The starting design was an 84-residue minibinder set against a bacterial acyltransferase.

Target sequence: MWLPFYYIRLLWGKAIIKCFGKNIYLSRNIAFLNPRNISIGNNCVLNSGIILDGRGAALRIGNNVDIAQDVNVWTQEHDTMSCDHRLHSAAVIINANVWIASRAIILPGVTIGEGAVIAAGAVVTKNVEPFSIVAGVPAKKIGMRNDNLNYILNYKPFFE

Starting binder: GEISLDELERLLRRLLDDFLDDDLEVRMSFSPSPPPPPSGGTPVFSASDDDGDPALSIYKNDDEIVLYHRDGNDVDVIRVRRLR

The predicted pose of the binder on its target:
């Protein structure tokens, strides 16, 4: 019997994630924390090394979202203002057509507006305007994205 | 013996039936040196390639389900573990 590694990952994604859209690419070395609280829309590309955290609250990912390697999305963190390491939890919303570049970190409570770009290595602590480009630690707006987003992500590697 | 994607999906859903309402960590890893099967886990599914070598193995105990998909020396490992 022959089954490409890719299709087995896809079957598991469909089985474990609460809302799992169509035409999703799941790469290797991805972690889901409390996947019952995670929703992923259609035509998303999830590259390797990603951590998607639904432990603290809902994580919602819209359609046509591209998440590059080693991105972390957290819905839970320790409250730094607490002397007992109490957890702070808040939902994360990643709207449609967002591109998150390699090694970015998204913190609890962030909403990323449609079409936004998160630059590589950015640590996003606050909401991101639609179609904006943010970078740095903490991430700040550095520009605007051109809004000609007429594409649908469709990445289907055969031998991965 | 062959298994269709639909048959495999139904098997996976049956194995996950008592896990889906729990807090879970799910990792999808790829390694030439995969971890051993879970302690106390029982084999719940096995399929072999055309040469008779194990190609797909699933182990389950009370705390986790681990799937091993082998192609040559490389192994895709999917681990579902209860967070405790």
């Amino acid at each position: 019997m022959w089954l490409p590694f890719y299709y087995i990952r896809l079957l598991w994604g469909k089985a474990i994630i609460k809302c799992f859209g169509k035409n999703i690419y799941l790469s290797r070395n991805i972690a889901f924390l409390n996947p019952r609280n995670i929703s992923i829309g259609n035509n998303c590309v999830l590259n390797s090394g990603i951590i998607l955290d639904g432990r603290g609250a809902a994580l919602r990912i819209g359609n046509n979202v591209d998440i590059a390697q080693d991105v972390n999305v957290w819905t839970q963190e320790h409250d730094t203002m607490s002397c007992d390491h109490r957890l702070h939890s808040a939902a994360v919303i990643i709207n449609a057509n967002v591109w998150i570049a390699s090694r970015a970190i998204i913190l609890p409570g962030v909403t990323i507006g449609e079409g936004a770009v998160i630059a590589a290595g950015a640590v996003v602590t606050k909401n991101v305007e639609p179609f904006s480009i943010v970078a740095g630690v903490p991430a700040k707006k550095i520009g605007m994205r051109n809004d000609n987003l007429n594409y649908i992500l469709n990445y289907k590697p055969f031998f991965e | 013996g062959e298994i269709s994607l639909d048959e495999l999906e139904r098997l996976l859903r049956r194995l996950l039936d008592d896990f889906l309402d729990d807090d879970l960590e799910v990792r999808m890893s790829f390694s030439p040196s995969p971890p051993p099967p879970p302690s106390g886990g029982t084999p719940v599914f096995s399929a072999s390639d055309d040469d008779g070598d194990p190609a797909l193995s699933i182990y389950k105990n009370d705390d986790e389900i681990v799937l091993y998909h082998r192609d040559g020396n490389d192994v895709d490992v999917i681990r579902v573990r209860r967070l405790r």

The binder's first helix lay along a target helix, touching L11, W12, A15 and I16. Its first strand paired backbone to backbone with the target between N29 and N34, while its fourth and fifth strands covered the target's F5, I8, R9 and W12. Every structure and outcome here was computed, with no assay behind it.

## Round 1

F30Y + L67Q was superior to the starting design by the score and became the incumbent. On the binder's first strand, Y30 kept the phenylalanine's packing against target F5 and R28 and added a hydrogen bond to R28. On the fourth strand, Q67 gave up target I8 but formed a hydrogen bond with W12, whose indole NH suits an amide partner. Either new bond could have helped.

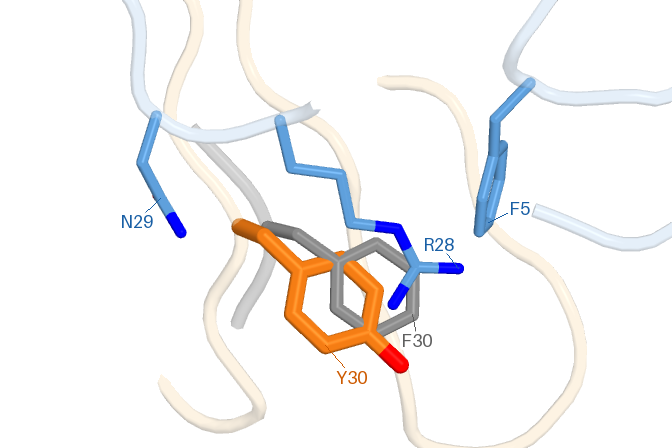
F30Y beside target F5, R28 and N29, with the old side chain gray, the new one orange and target residues blue. Throughout, dashed lines are the polar contacts of just the one model drawn; only those that persist from model to model count as bonds in the text.

## Round 2

With E25Q + D49E, computed binding went down, and the pair was discarded. The binder's first-strand position 25 still rested on target L33, and loop position 49 had no lasting contact either way. Elsewhere, binder D22 lost its backbone hydrogen bond to target R36, and binder H69 stopped packing against target L3. The edited sites themselves offered no explanation.

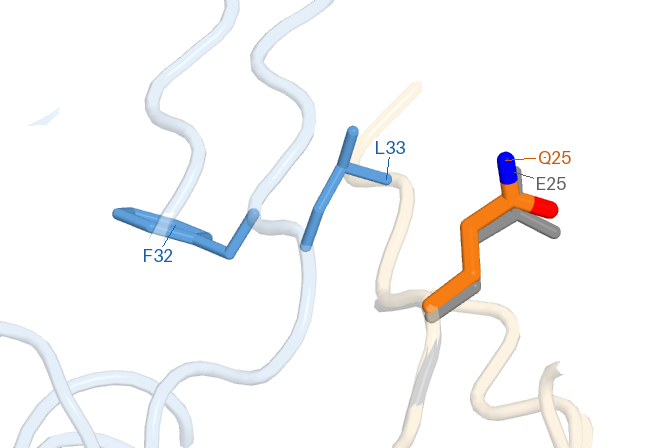
E25Q with target F32 and L33.

## Round 3

D22Y + I65V was predicted to bind more weakly, so the incumbent stayed. In the binder loop following the helix, Y22 only grazed target N34 and R36, without the aspartate's backbone bond to R36. Fourth-strand position 65 remained at the fringe of target W12. Removing a negative charge near an arginine may have contributed, though the contacts left the cause open.

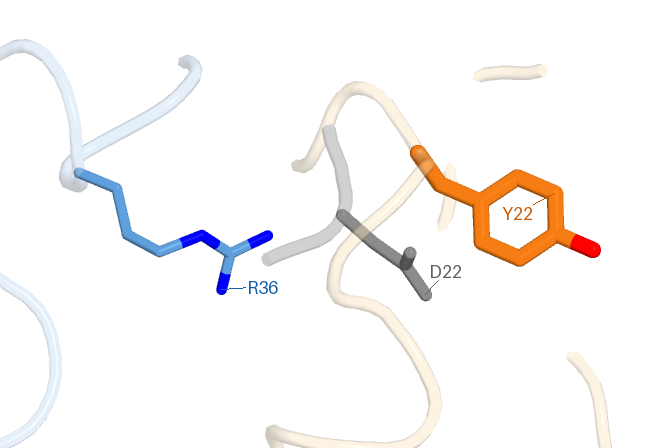
D22Y near target R36.

## Round 4

R13Y + P54N raised computed binding, and both replacements were carried forward. On the binder helix, Y13 kept contact with target A15 but lost the arginine's hydrogen bond to the K14 backbone. On the third strand, N54 reached target W2, where proline had made no sustained contact. Binder I3 also picked up W2, and binder D74 picked up F5. Fuller coverage of the target's N-terminus is a plausible explanation.

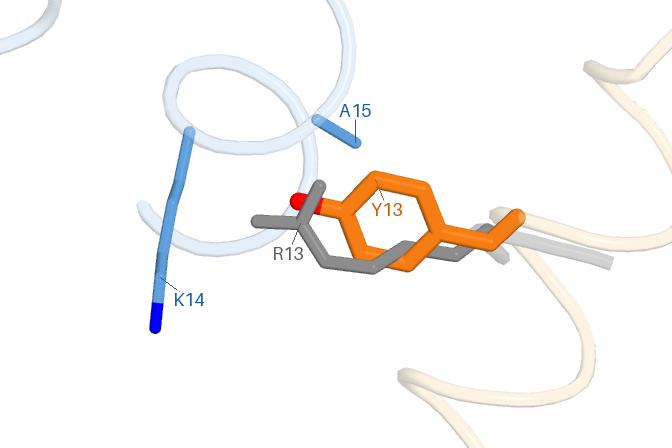
R13Y beside target K14 and A15.

## Round 5

L8H + L20F was inferior by the score and was dropped. Both sites lay on the binder helix. H8 touched target I8 as well as L11, and F20 settled against target R36, but binder I3 lost W2 and binder H69 lost I8. Histidine may have been too polar for its aliphatic neighbours, although phenylalanine's bulk could also have been responsible.

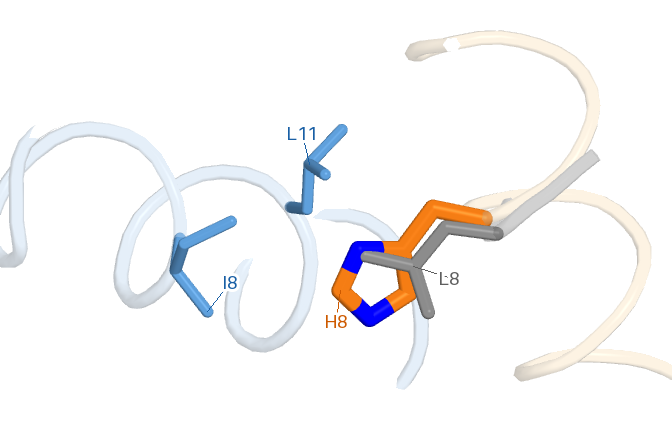
L8H with target I8 and L11.

## Round 6

The triple L56Y + Q67E + R70V was predicted to bind far more weakly and went no further. The binder's third-strand L56 had packed against target W2, which Y56 merely brushed. E67 stayed against target W12 without the glutamine's hydrogen bond, while position 70 remained marginal. Binder V26 and H69 also lost packing on target F32 and I8, respectively. A charge pressed into a hydrophobic patch is one likely cost, and an ill-fitting tyrosine another.

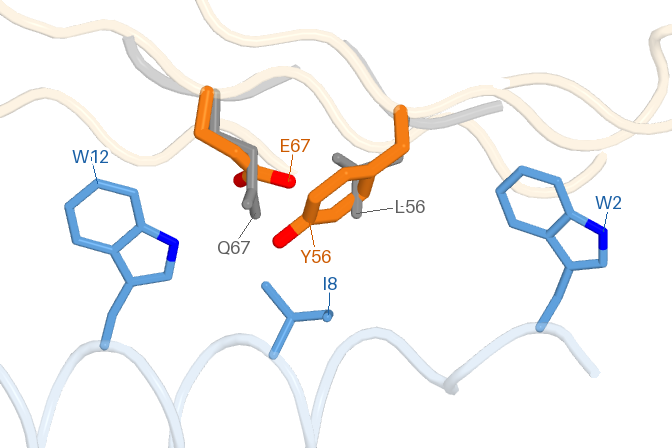
L56Y and Q67E among target W2, I8 and W12.

## Round 7

E9D + N54D left computed binding about the same, and the incumbent stood. On the binder helix, the shorter D9 preserved both the salt bridge to target K14 and the packing on L11. D54 let go of target W2 and only skimmed M1, suggesting that this W2 contact was not essential.

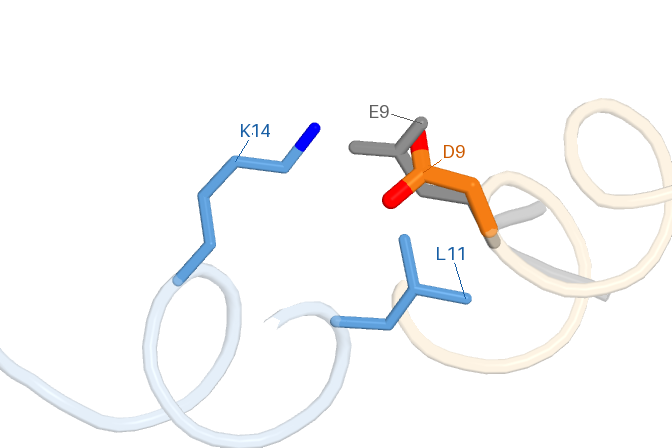
E9D with target L11 and K14.

## Round 8

L5E + D22S + L83R was level with the incumbent by the score and was not kept. Early in the binder helix, E5 traded target L3 for contact with Y7 and L11, including a hydrogen bond to Y7. In the binder's loops, S22 lost the backbone bond to target R36, and R83 lost the packing on target R55. Either these changes offset one another or the contacts mattered little.

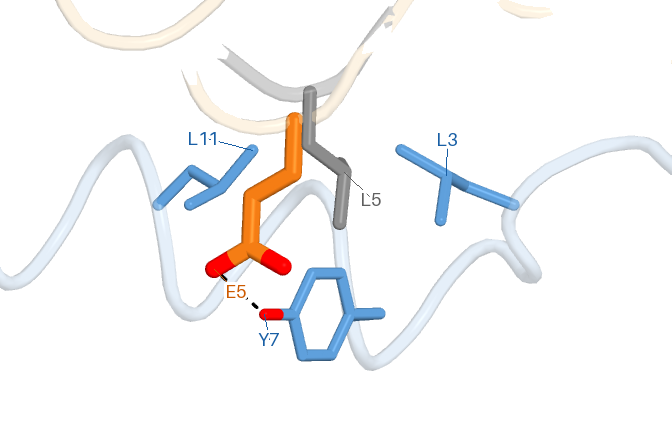
L5E near target L3, Y7 and L11.

## Round 9

A47W + D49S + D76E was predicted to bind more tightly and took over as the incumbent. On the binder's second strand, W47 laid its broad ring against target M1 and L3, whereas alanine had scarcely reached W2. Loop residue S49 gave up the aspartate's packing on W2. On the fifth strand, E76 retained the F5 contact and the salt bridge to target R9, and its longer chain also packed along that arginine. Added packing probably helped, but no single replacement could be credited.

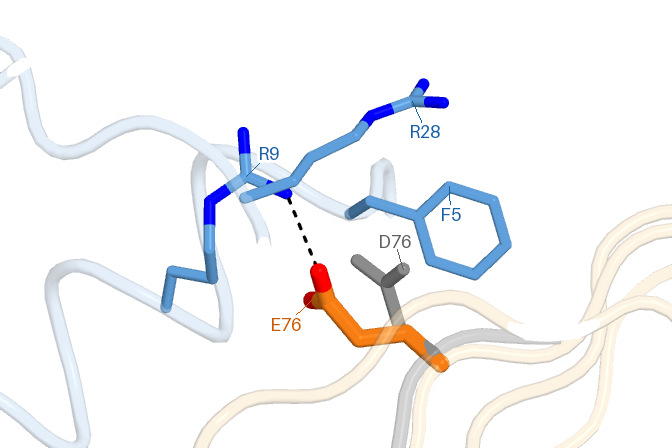
D76E with target F5, R9 and R28.

## Round 10

Computed binding under L20E + L56M + D71P fell sharply, and the set was rejected. Binder E20 gained a backbone hydrogen bond to target R36, and M56 packed on target I8. At the fourth-strand position 71, proline still touched target W2 and F5 but lost the aspartate's hydrogen bond to W2. Binder N54 and D74 also lost packing on target L3 and F5, respectively. Proline lacks a backbone NH and restricts the chain, so it may have distorted this region.

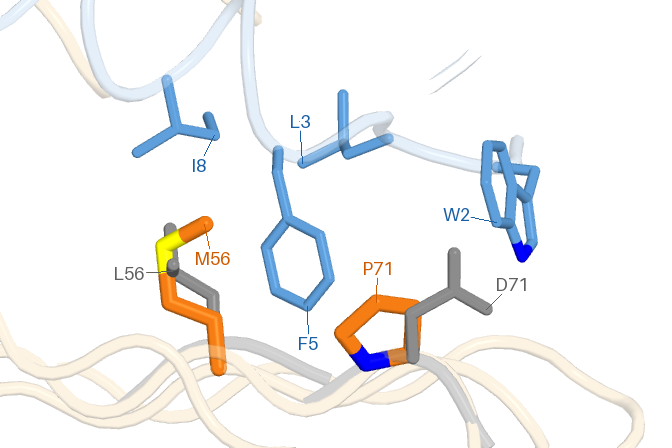
D71P and L56M around target W2, L3, F5 and I8.

## Round 11

D23E + V75T made little difference to the score, leaving the incumbent in place. The binder's loop residue E23 still leaned on target N34 but no longer hydrogen-bonded to it, so that bond appeared dispensable. Fifth-strand position 75 hardly touched target F5 in either form.

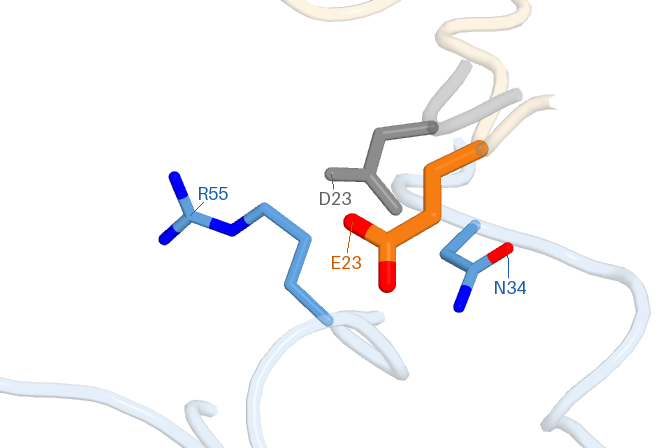
D23E with target N34 and R55.

## Round 12

L12I + R79T + R84N was predicted to bind about as well as the incumbent and was set aside. On the binder helix, I12 packed against target L11 and W12 just as leucine had, consistent with their similar size and hydrophobicity. Binder positions 79 and 84 had no persistent target contact before or after.

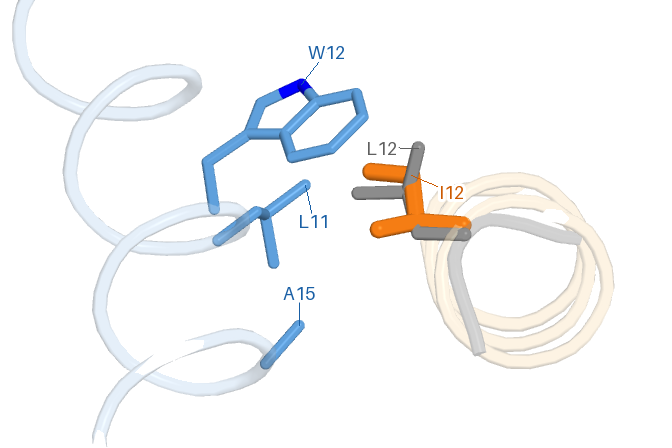
L12I against target L11, W12 and A15.

## Round 13

After L12V + L20I + R27Y, computed binding held steady, and none was adopted. Even the smaller valine at binder position 12 maintained contact with target L11 and W12. Binder I20 made a backbone bond to target R36, and first-strand Y27 extended from target A31 onto L33. Meanwhile, binder E25 lost L33 and binder D23 lost its bond to N34, so contacts shifted without net benefit.

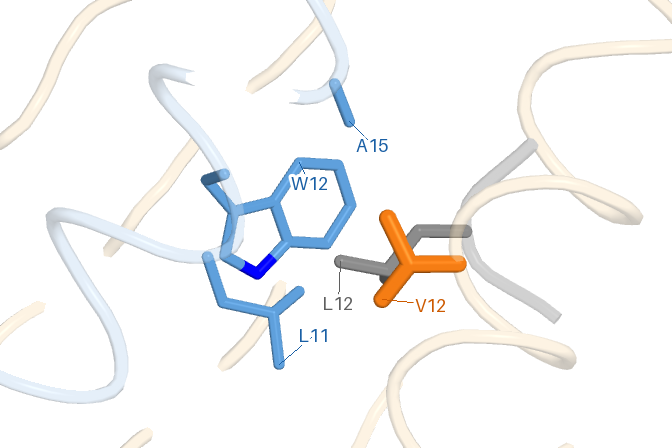
L12V against target L11, W12 and A15.

## Round 14

D23E + D71E roughly matched the incumbent by the score and did not displace it. Binder E23 again lacked the hydrogen bond to target N34. E71 preserved the bond to target W2 and the packing on W2 and F5, adding a hydrogen bond to the F5 backbone. Either acid length seemed acceptable here.

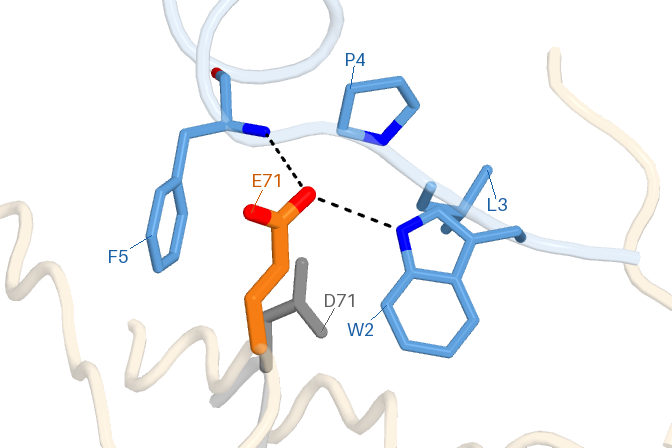
D71E with target W2, L3, P4 and F5.

## Round 15

V26Y + W47I + D74M was predicted to bind more weakly and was not retained. On the binder's first strand, Y26 kept its backbone pairing with target F32 and reached W12, but lost P35, while binder L16 lost W12. I47 touched target W2 instead of M1 and L3, and M74 largely withdrew from target F5. Crowding by tyrosine and reduced cover on the target's N-terminus are both possible causes.

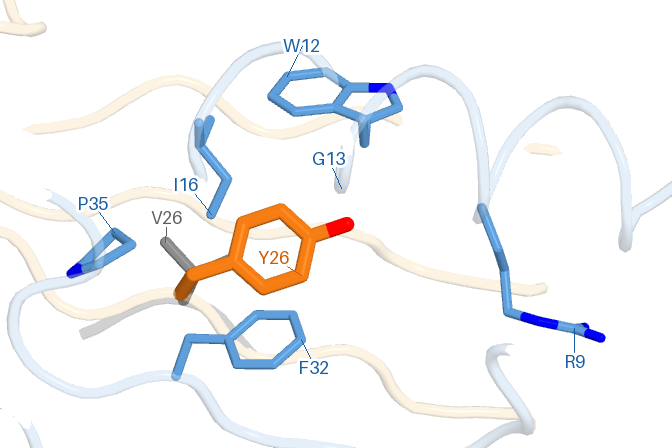
V26Y among target R9, W12, G13, I16, F32 and P35.

## What this target wants

The best design came from round 9 and carried R13Y + F30Y + A47W + D49S + P54N + L67Q + D76E. It was far superior to the start by the score, with a confidently predicted interface.

Final binder: GEISLDELERLLYRLLDDFLDDDLEVRMSYSPSPPPPPSGGTPVFSWSSDDGDNALSIYKNDDEIVQYHRDGNDVEVIRVRRLR

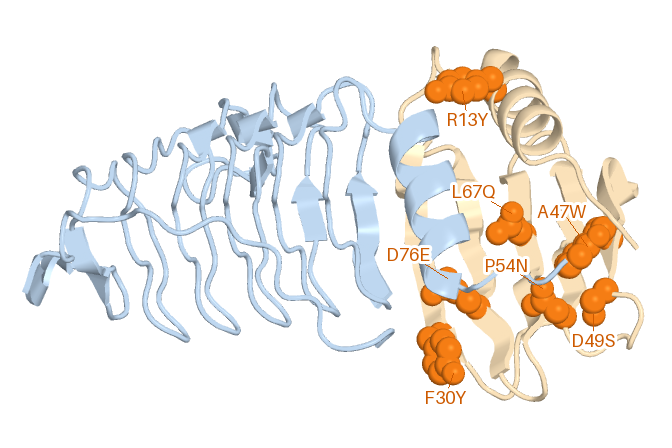
The final complex, with the target pale blue, the binder pale orange and side chains that differ from the start as orange spheres.

The predictions favored a hydrophobic binder helix face, with L8, L12 and L16 covering target L11, W12, A15 and I16. Smaller or branched aliphatic residues were tolerated at position 12. Binder L24, V26 and M28 supplied the strand pairing, with compact V26 fitting against target I16, F32 and P35.

Around that core, the favored design placed tyrosines at binder positions 13 and 30, a neutral amide at 67 beside target W12, and acids at 9 and 76 opposite target K14 and R9. Binder W47, N54, H69 and a hydrogen-bonding acid at 71 held the target's N-terminal stretch. Extra contacts with target R36 brought no evident gain.

The predictions argued most strongly against the sets containing glutamate at binder position 67, tyrosine at 56 or proline at 71, and also against those with histidine at 8 or tyrosine at 26. Because replacements always came in groups, these cautions about individual residues remain inferences.